Scientist: The target is a winged helix-turn-helix domain-containing protein from Pseudomonadota: MHHPKSTHSEAQRQRILEALRHRPQTSYDLRRLGCYQAPARVKELRDRLGYVITTDRITLVDRDGYTHPRAALYTLVSEPDGQRPQ

The starting antibody Fv, numbered sequentially along each chain, is: VH: QVQLQQSGPGLVKPSQTLSLTCGISGDSSSSSFFFWNWLRQSPSRGLEWLGRTLNYIGGSNDYAVSMKSRITINPDTSRNQFSLQLNSVTPEDTAVYYCARIYLGLGKSPGRPNIVWGRGTLVTVSS VL: QSVLTQPPSASGTPGQRVTISCSGSSSNIEDGNLNWYQQVPGKPPKLLIYYNKLRPSGVSDRFSGSKSGTSASLAISGLQSEDEADYYCEAWDTSTSVTVFGGGTKLTVL

Predicted complex (target, then binder):
């Protein structure tokens, strides 16, 4: 299957931004929103596009009882010049 | 607008349990994205982070390595509070204890940055 | 011993620029986010700098933060008498999942 890499990545970045503007999101949260490449997209937002997004590591217990001691929790702290939501 | 109101005894005997409560006014503690922290400060050790509770589903508390065997932090969202219990105290646990709400992200929460400190509670551990 | 190392004291005269250093490791200063706090005796700490160099609303642009490798610096320009306080650096240590502090620097304004 083929799809334009830049179009797919841009769509995921916009979904991540919309989600982060509402509240912090775990990588698990973002996967439930269809963003399976969240770490790569967050890195792009941070390193190339100027967003300040922090990653905290938290211990998360999933619904099957397995412990994820280094689950990522992403927080949007700042957007590039004048891109504050709402 | 957001204020943290600490309560609890200022004198605790050695080997007993130190118990403090931090009440939140001007905002709700029901949000899962705030970190609710306890810290303490003494002349000999300076500022120490004790631990935090994550009011996020599926998360467990994080505690300082030195405190893990003695510490419990409990959220109580129905009363808009969170508490600290430190077991088996010694005089070395004498300090000013602070609670703090930490939120440094964007969102619909008012105010930036969002580190709100309690006023501190001096707890003396002495016979 | 505090995990992060700060000089125990610093001083300057009004109008001068003063820097306060903070040294740590790859697992905290380099990999984590660094904050700076100002504390007037008898009061809780106040956030001056978060996420290495960002200033909260209401904090003067005389305060600036930077980091490079395992070291960080707080700079205070145009020193004023009300800047006399204790200053602490703080970082998240990614290897142990705890918050770590410096021992504090007492700034005296001469």
């Amino acid at each position: 299957m083929h799809h334009p890499k830049s179009t797919h990545s841009e769509a995921q970045r916009q979904r991540i931004l919309e989600a982060l503007r509402h509240r912090p999101q775990t990588s698990y949260d973002l996967r439930r929103l269809g963003c399976y490449q969240a770490p790569a997209r967050v890195k792009e937002l941070r390193d190339r596009l100027g967003y300040v997004i922090t990653t905290d590591r938290i211990t998360l217990v999933d619904r099957d009882g397995y412990t994820h001691p280094r689950a990522a929790l992403y927080t949007l702290v700042s957007e590039p010049d004048g891109q504050r939501p709402q | 607008q957001v204020q943290l109101q600490q309560s609890g005894p200022g004198l605790v005997k050695p080997s007993q349990t130190l118990s403090l409560t931090c009440g939140i006014s001007g905002d709700s503690s029901s949000s899962s994205f705030f970190f609710w922290n306890w810290l303490r400060q003494s002349p000999s050790r300076g500022l120490e982070w004790l631990g935090r509770t994550l009011n996020y589903i599926g998360g467990s508390n994080d505690y300082a390595v030195s405190m893990k065997s003695r510490i419990t932090i409990n959220p109580d969202t129905s009363r808009n509070q969170f508490s600290l219990q430190l077991n088996s105290v010694t005089p070395e646990d004498t300090a000013v204890y602070y609670c703090a709400r930490i939120y440094l992200g964007l969102g619909k929460s008012p105010g930036r940055p969002n580190i709100v400190w309690g006023r501190g509670t001096l707890v003396t551990v002495s016979s | 011993q505090s995990v992060l190392t700060q000089p125990p004291s610093a001083s300057g005269t009004p109008g001068q620029r003063v820097t306060i250093s903070c040294s740590g490791s790859s697992s905290n200063i380099e990999d984590g986010n660094l904050n700076w706090y100002q504390q007037v005796p008898g009061k809780p700490p106040k956030l001056l700098i978060y996420y290495n160099k960002l200033r909260p609303s209401g904090v003067s642009d005389r305060f600036s933060g930077s980091k490079s490798g395992t070291s960080a610096s707080l700079a205070i320009s145009g020193l004023q008498s009300e800047d006399e306080a204790d200053y602490y650096c703080e970082a998240w240590d990614t290897s142990t999942s705890v918050t770590v502090f410096g021992g504090g620097t007492k700034l005296t304004v001469l």

Colleague: Every structure and effect here is computed, and none has been confirmed by experiment.

Scientist: The first candidate combines heavy-chain S60A in CDR-H2, heavy-chain L106Y in CDR-H3 and light-chain W92Q in CDR-L3. What do the old residues touch, and what happens?

Colleague: The start has no reliable placement, so its contacts are unknown. The candidate comes out far ahead in the prediction and becomes the baseline. Heavy-chain A60 rests against target T59, their backbones hydrogen bonded as neighboring strands would be. Heavy-chain Y106 lies against target H22, and light-chain Q92 grazes target T55 to R57. No single swap can take the credit.

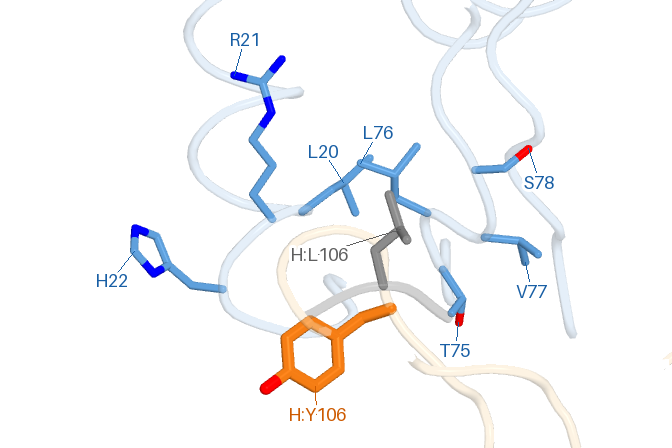
Heavy-chain L106Y near target H22 and L76, with the old side chain gray, the new one orange and target residues blue. Each close-up shows one of several predicted models, with close polar atoms joined by dashes; a bond that most other predictions lack is treated as absent in the text.

Scientist: What about heavy-chain Y56R and Y106F with light-chain S95Y?

Colleague: Heavy-chain Y56, in CDR-H2, hydrogen bonds to target R23 and D29 and leans on T26 and L60. Heavy-chain Y106 meets target H22, while light-chain S95 skims target R70. The set is predicted to destabilize the complex. The arginine finds no lasting partner, and the other new residues make only glancing contact. Losing the grip at heavy-chain 56 is a plausible cause.

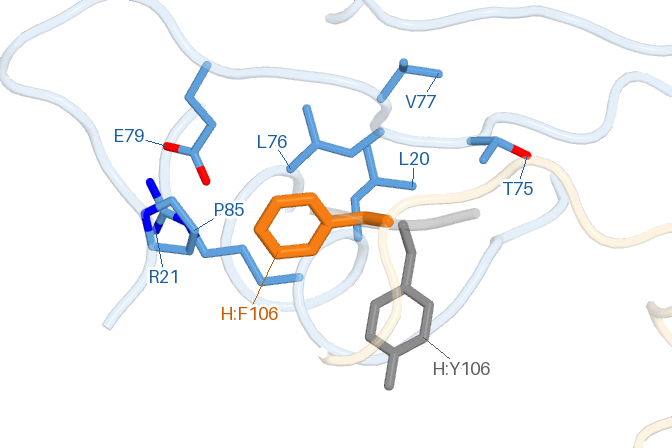
Heavy-chain Y106F near target L20, R21 and L76.

Scientist: Suppose heavy-chain Y56F and Y106F come with heavy-chain F33R, replacing a CDR-H1 ring that covers target R23 and P24?

Colleague: That falls far behind in the prediction. Heavy-chain F106 settles against target L76 and E79, but F56 loses hold and R33 only brushes target R23. Heavy-chain F35 also leaves target D56 and I58. Phenylalanine lacks tyrosine's hydrogen-bonding hydroxyl, and arginine beside arginine may repel, though these effects aren't separated.

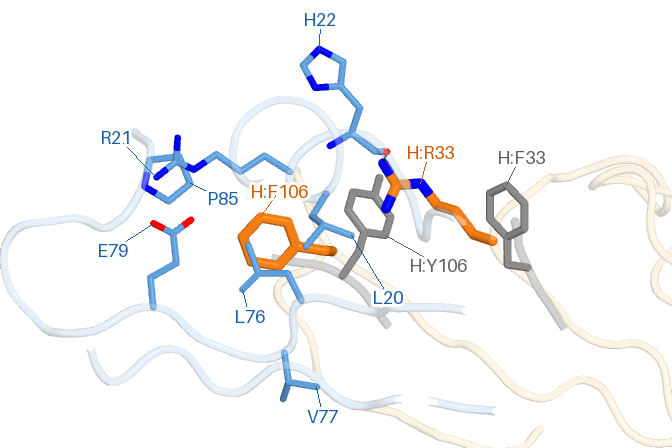
Heavy-chain Y106F and F33R, with target R21, H22, L76 and E79.

Scientist: Light-chain S97, in CDR-L3, sits against target R57. How does S97A do?

Colleague: The prediction is about level, so the baseline stays. Alanine only grazes target R57 and R70, suggesting the serine contact contributes little.

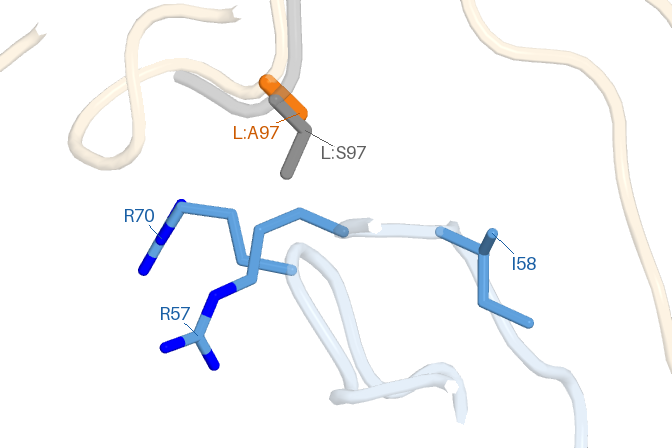
Light-chain S97A near target R57, I58 and R70.

Scientist: And heavy-chain F35T and Y56W together with light-chain Y50S?

Colleague: Heavy-chain F35, in CDR-H1, covers target strand residues D56 and I58, heavy-chain Y56 bonds to target R23 and D29, and light-chain framework Y50 touches target V77. The combination is predicted to destabilize the complex severely, leaving no trustworthy pose to inspect. Shrinking two rings while enlarging another may spoil the fit in several places.

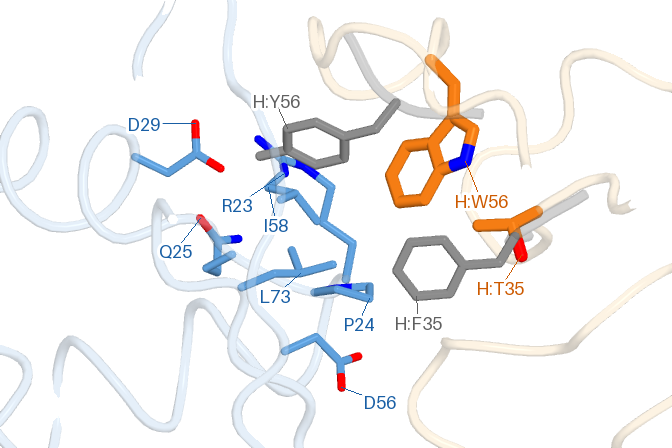
Heavy-chain Y56W and F35T, with target R23, D29, D56 and I58.

Scientist: Take heavy-chain A60T, G105Y and P110K. A60 pairs with target T59, and in CDR-H3, G105 skims target T75 and L76 while P110 has no regular partner.

Colleague: This candidate comes out behind in the prediction. Heavy-chain T60 keeps the backbone pairing and reaches target V61, Y105 engages target H22 to P24, and K110 stays free. Heavy-chain Y106 moves to target L76 and V77. The added contacts don't explain the setback; replacing glycine and proline might disturb the loop's shape.

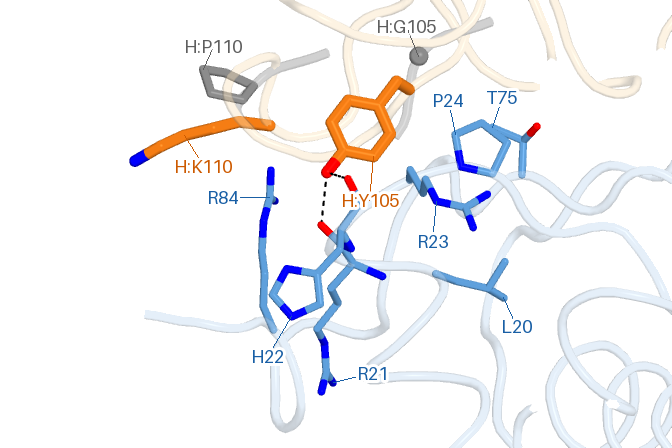
Heavy-chain G105Y and P110K, with target H22, R23 and P24.

Scientist: What happens with heavy-chain G59R and G107A plus light-chain Y50Q?

Colleague: Heavy-chain G59 lightly touches target T59 and L60, heavy-chain G107 shares a backbone hydrogen bond with target L76, and light-chain Y50 meets target V77. The predicted result is essentially unchanged, and nothing is kept. The arginine remains peripheral, and both the L76 bond and the glutamine's contact with V77 are absent. Heavy-chain Y106 gains a hydrogen bond to target E79, which may compensate.

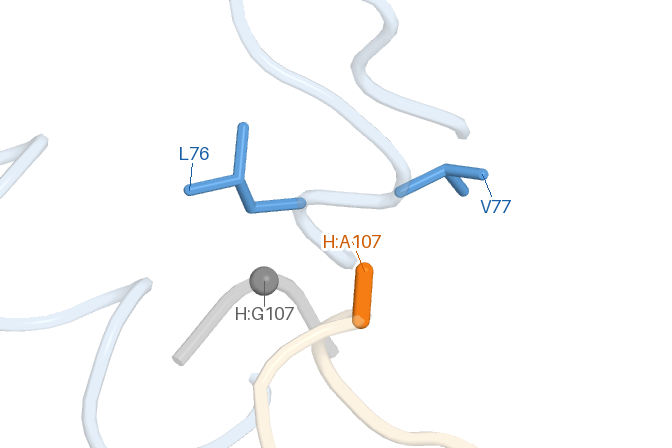
Heavy-chain G107A beside target L76 and V77.

Scientist: Now heavy-chain Y56R alone, replacing the tyrosine that bonds to target R23 and D29?

Colleague: It is predicted to destabilize the complex. Arginine forms a salt bridge with target D29 but gives up the contacts with R23, T26 and L60, and heavy-chain L54 slips off target I58. A charge pair apparently cannot replace a ring that fills space as well as hydrogen bonding.

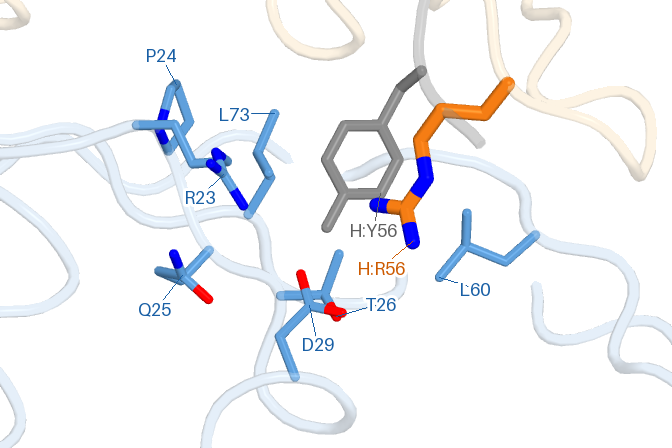
Heavy-chain Y56R among target R23, T26, D29 and L60.

Scientist: Next door, heavy-chain I57 just reaches target L60. What does I57F do?

Colleague: The prediction hardly moves. The ring only skims target L60 and R63, so the extra bulk probably has no pocket to fill.

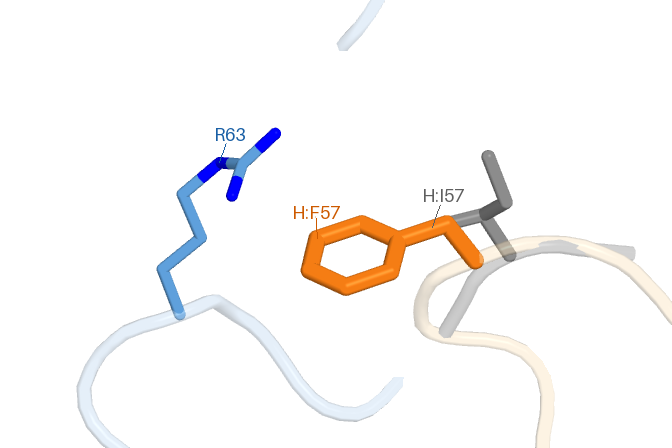
Heavy-chain I57F near target R63.

Scientist: How about heavy-chain F33L, at the ring lying over target R23 and P24?

Colleague: It finishes about even with the baseline in the prediction and isn't adopted. Leucine keeps the contact with target P24 while losing R23. A nonpolar surface against that proline seems sufficient.

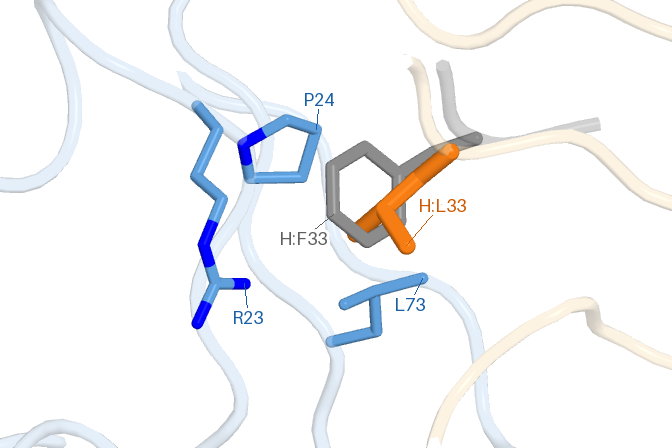
Heavy-chain F33L beside target R23 and P24.

Scientist: Light-chain N33, in CDR-L1, hydrogen bonds to the backbone of target T55. What about N33E?

Colleague: That swap is predicted to stabilize the complex, and it joins the baseline. Glutamate keeps the backbone bond, lies against target T54 and forms a salt bridge with R46 on a target helix. Its greater reach and negative charge probably suit that basic neighbor. Heavy-chain Y106 also shifts from target H22 to L76 and E79.

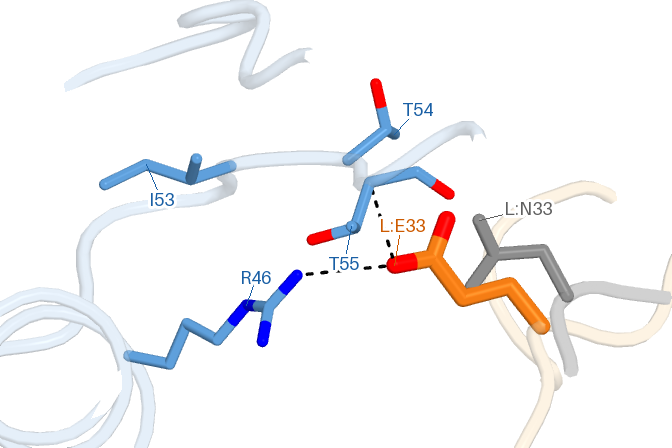
Light-chain N33E with target R46, T54 and T55.

Scientist: From there, what about heavy-chain L54F and Y56R with light-chain K53R?

Colleague: Heavy-chain L54 rests on target I58, heavy-chain Y56 touches target T26 and bonds to D29, and light-chain K53 in CDR-L2 has no stable contact. The candidate lands behind in the prediction. Heavy-chain F54 adds target L73, and light-chain R53 stays unengaged. Heavy-chain R56 pairs with target D29 but sits near positive R23, a likely liability. Heavy-chain Y106 also loses its bond to target E79.

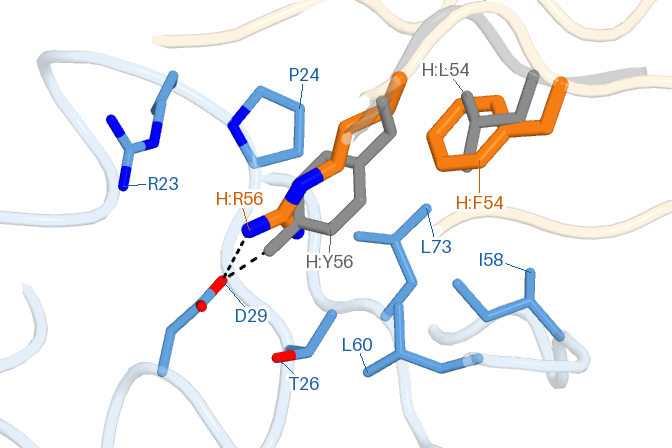
Heavy-chain Y56R and L54F, with target R23, D29, I58 and L73.

Scientist: And heavy-chain Y56R by itself on this baseline, where the tyrosine meets target T26 and D29?

Colleague: Again it is predicted to destabilize the complex. The salt bridge to target D29 forms, this time with target R32 close by. With arginines flanking that aspartate, a neutral hydrogen-bond donor probably fits better than another positive charge.

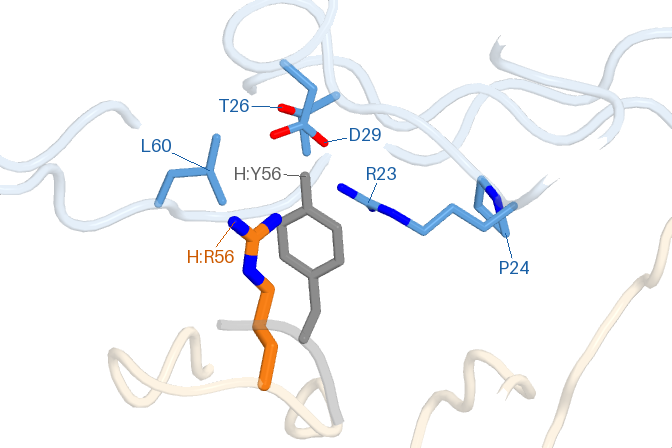
Heavy-chain Y56R near target R23, T26 and D29.

Scientist: Heavy-chain I57 now has no consistent target contact. How does I57E fare?

Colleague: There's no real predicted difference. Glutamate merely brushes target L60. Since both a ring and an acid are tolerated, this position likely lies outside the interface's core.

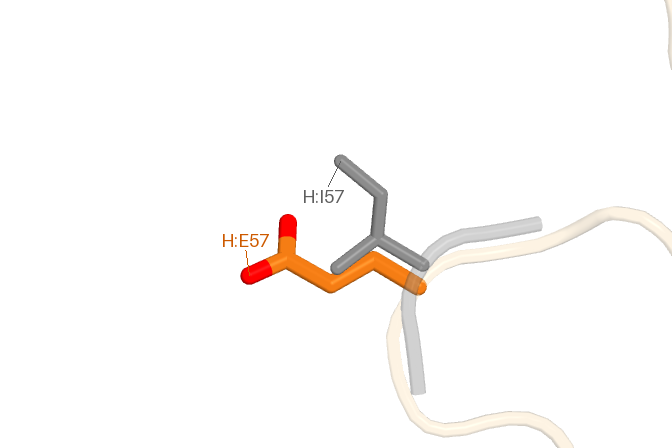
Heavy-chain I57E, with no target residue near enough to draw.

Scientist: Consider heavy-chain G59A, S109A and N114L. G59 skims target T59 and L60, while the other two, in CDR-H3, make no lasting contact.

Colleague: Together they come out ahead in the prediction and form the new baseline. Heavy-chain A59 lightly touches target I58 to L60, and A109 and L114 remain unengaged. Elsewhere, heavy-chain Y56 settles against target R23, and light-chain Y51 meets target I53 and bonds to its backbone. The benefit may be indirect, through loop shape, and can't be assigned to one swap.

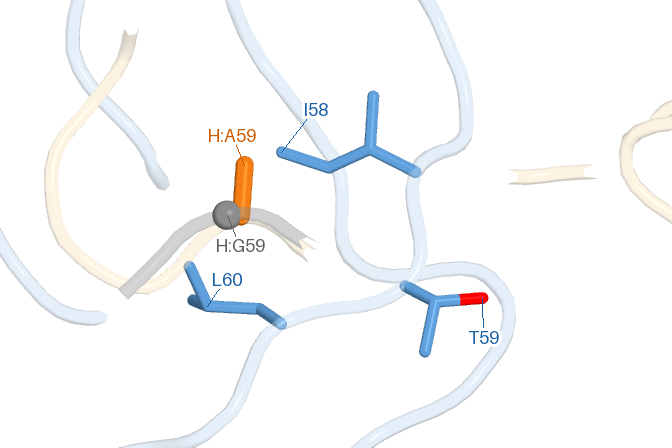
Heavy-chain G59A beside target I58, T59 and L60.

Scientist: What about light-chain T96S, where the CDR-L3 threonine grazes target R70?

Colleague: It holds level in the prediction and isn't carried forward. Serine brushes target R57 and R70, so the lost methyl group seems to matter little.

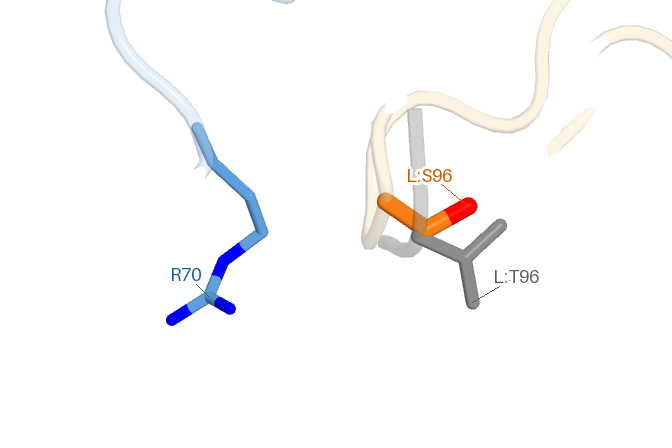
Light-chain T96S near target R70.

Scientist: Which design is best overall?

Colleague: The one with heavy-chain G59A, S60A, L106Y, S109A and N114L, and light-chain N33E and W92Q. It comes out far ahead of the start in the prediction, with a confidently modelled interface: VH: QVQLQQSGPGLVKPSQTLSLTCGISGDSSSSSFFFWNWLRQSPSRGLEWLGRTLNYIGAANDYAVSMKSRITINPDTSRNQFSLQLNSVTPEDTAVYYCARIYLGYGKAPGRPLIVWGRGTLVTVSS VL: QSVLTQPPSASGTPGQRVTISCSGSSSNIEDGELNWYQQVPGKPPKLLIYYNKLRPSGVSDRFSGSKSGTSASLAISGLQSEDEADYYCEAQDTSTSVTVFGGGTKLTVL

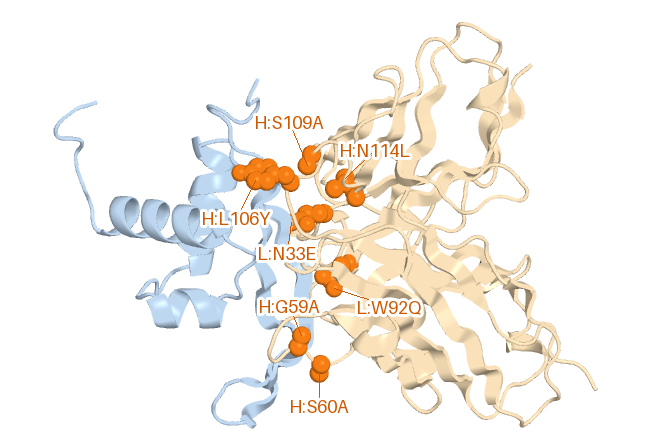
The final complex, target pale blue and binder pale orange, with side chains that differ from the start as orange spheres.

Scientist: So what does this target want from a binder?

Colleague: The predictions favor hydrogen bonds along the backbone of its strand residues I53 to V61. Heavy-chain G58 and A60 pair backbone to backbone with target V61 and T59, supported by heavy-chain R52 and D62 and light-chain E33, Y51 and Q92. Nonpolar heavy-chain F35 and L54 cover target I58, while light-chain Y51 and L54 cover target V52.

They favor tyrosine at heavy-chain 56, with its ring against target R23, P24 and T26 and a hydrogen bond to D29. Phenylalanine or leucine at heavy-chain 33 suits target P24, and tyrosine at heavy-chain 106 reaches target V77 and E79. Glutamate beats asparagine at light-chain 33, although its salt bridge to target R46 is absent from the final model.

The clearest thing to avoid is arginine at heavy-chain 56. Replacing several interface rings at once, or changing heavy-chain G105 and P110, looks risky, though the evidence comes only from combined swaps. The swaps tried at heavy-chain 57 and light-chain 96 and 97 offer no predicted gain.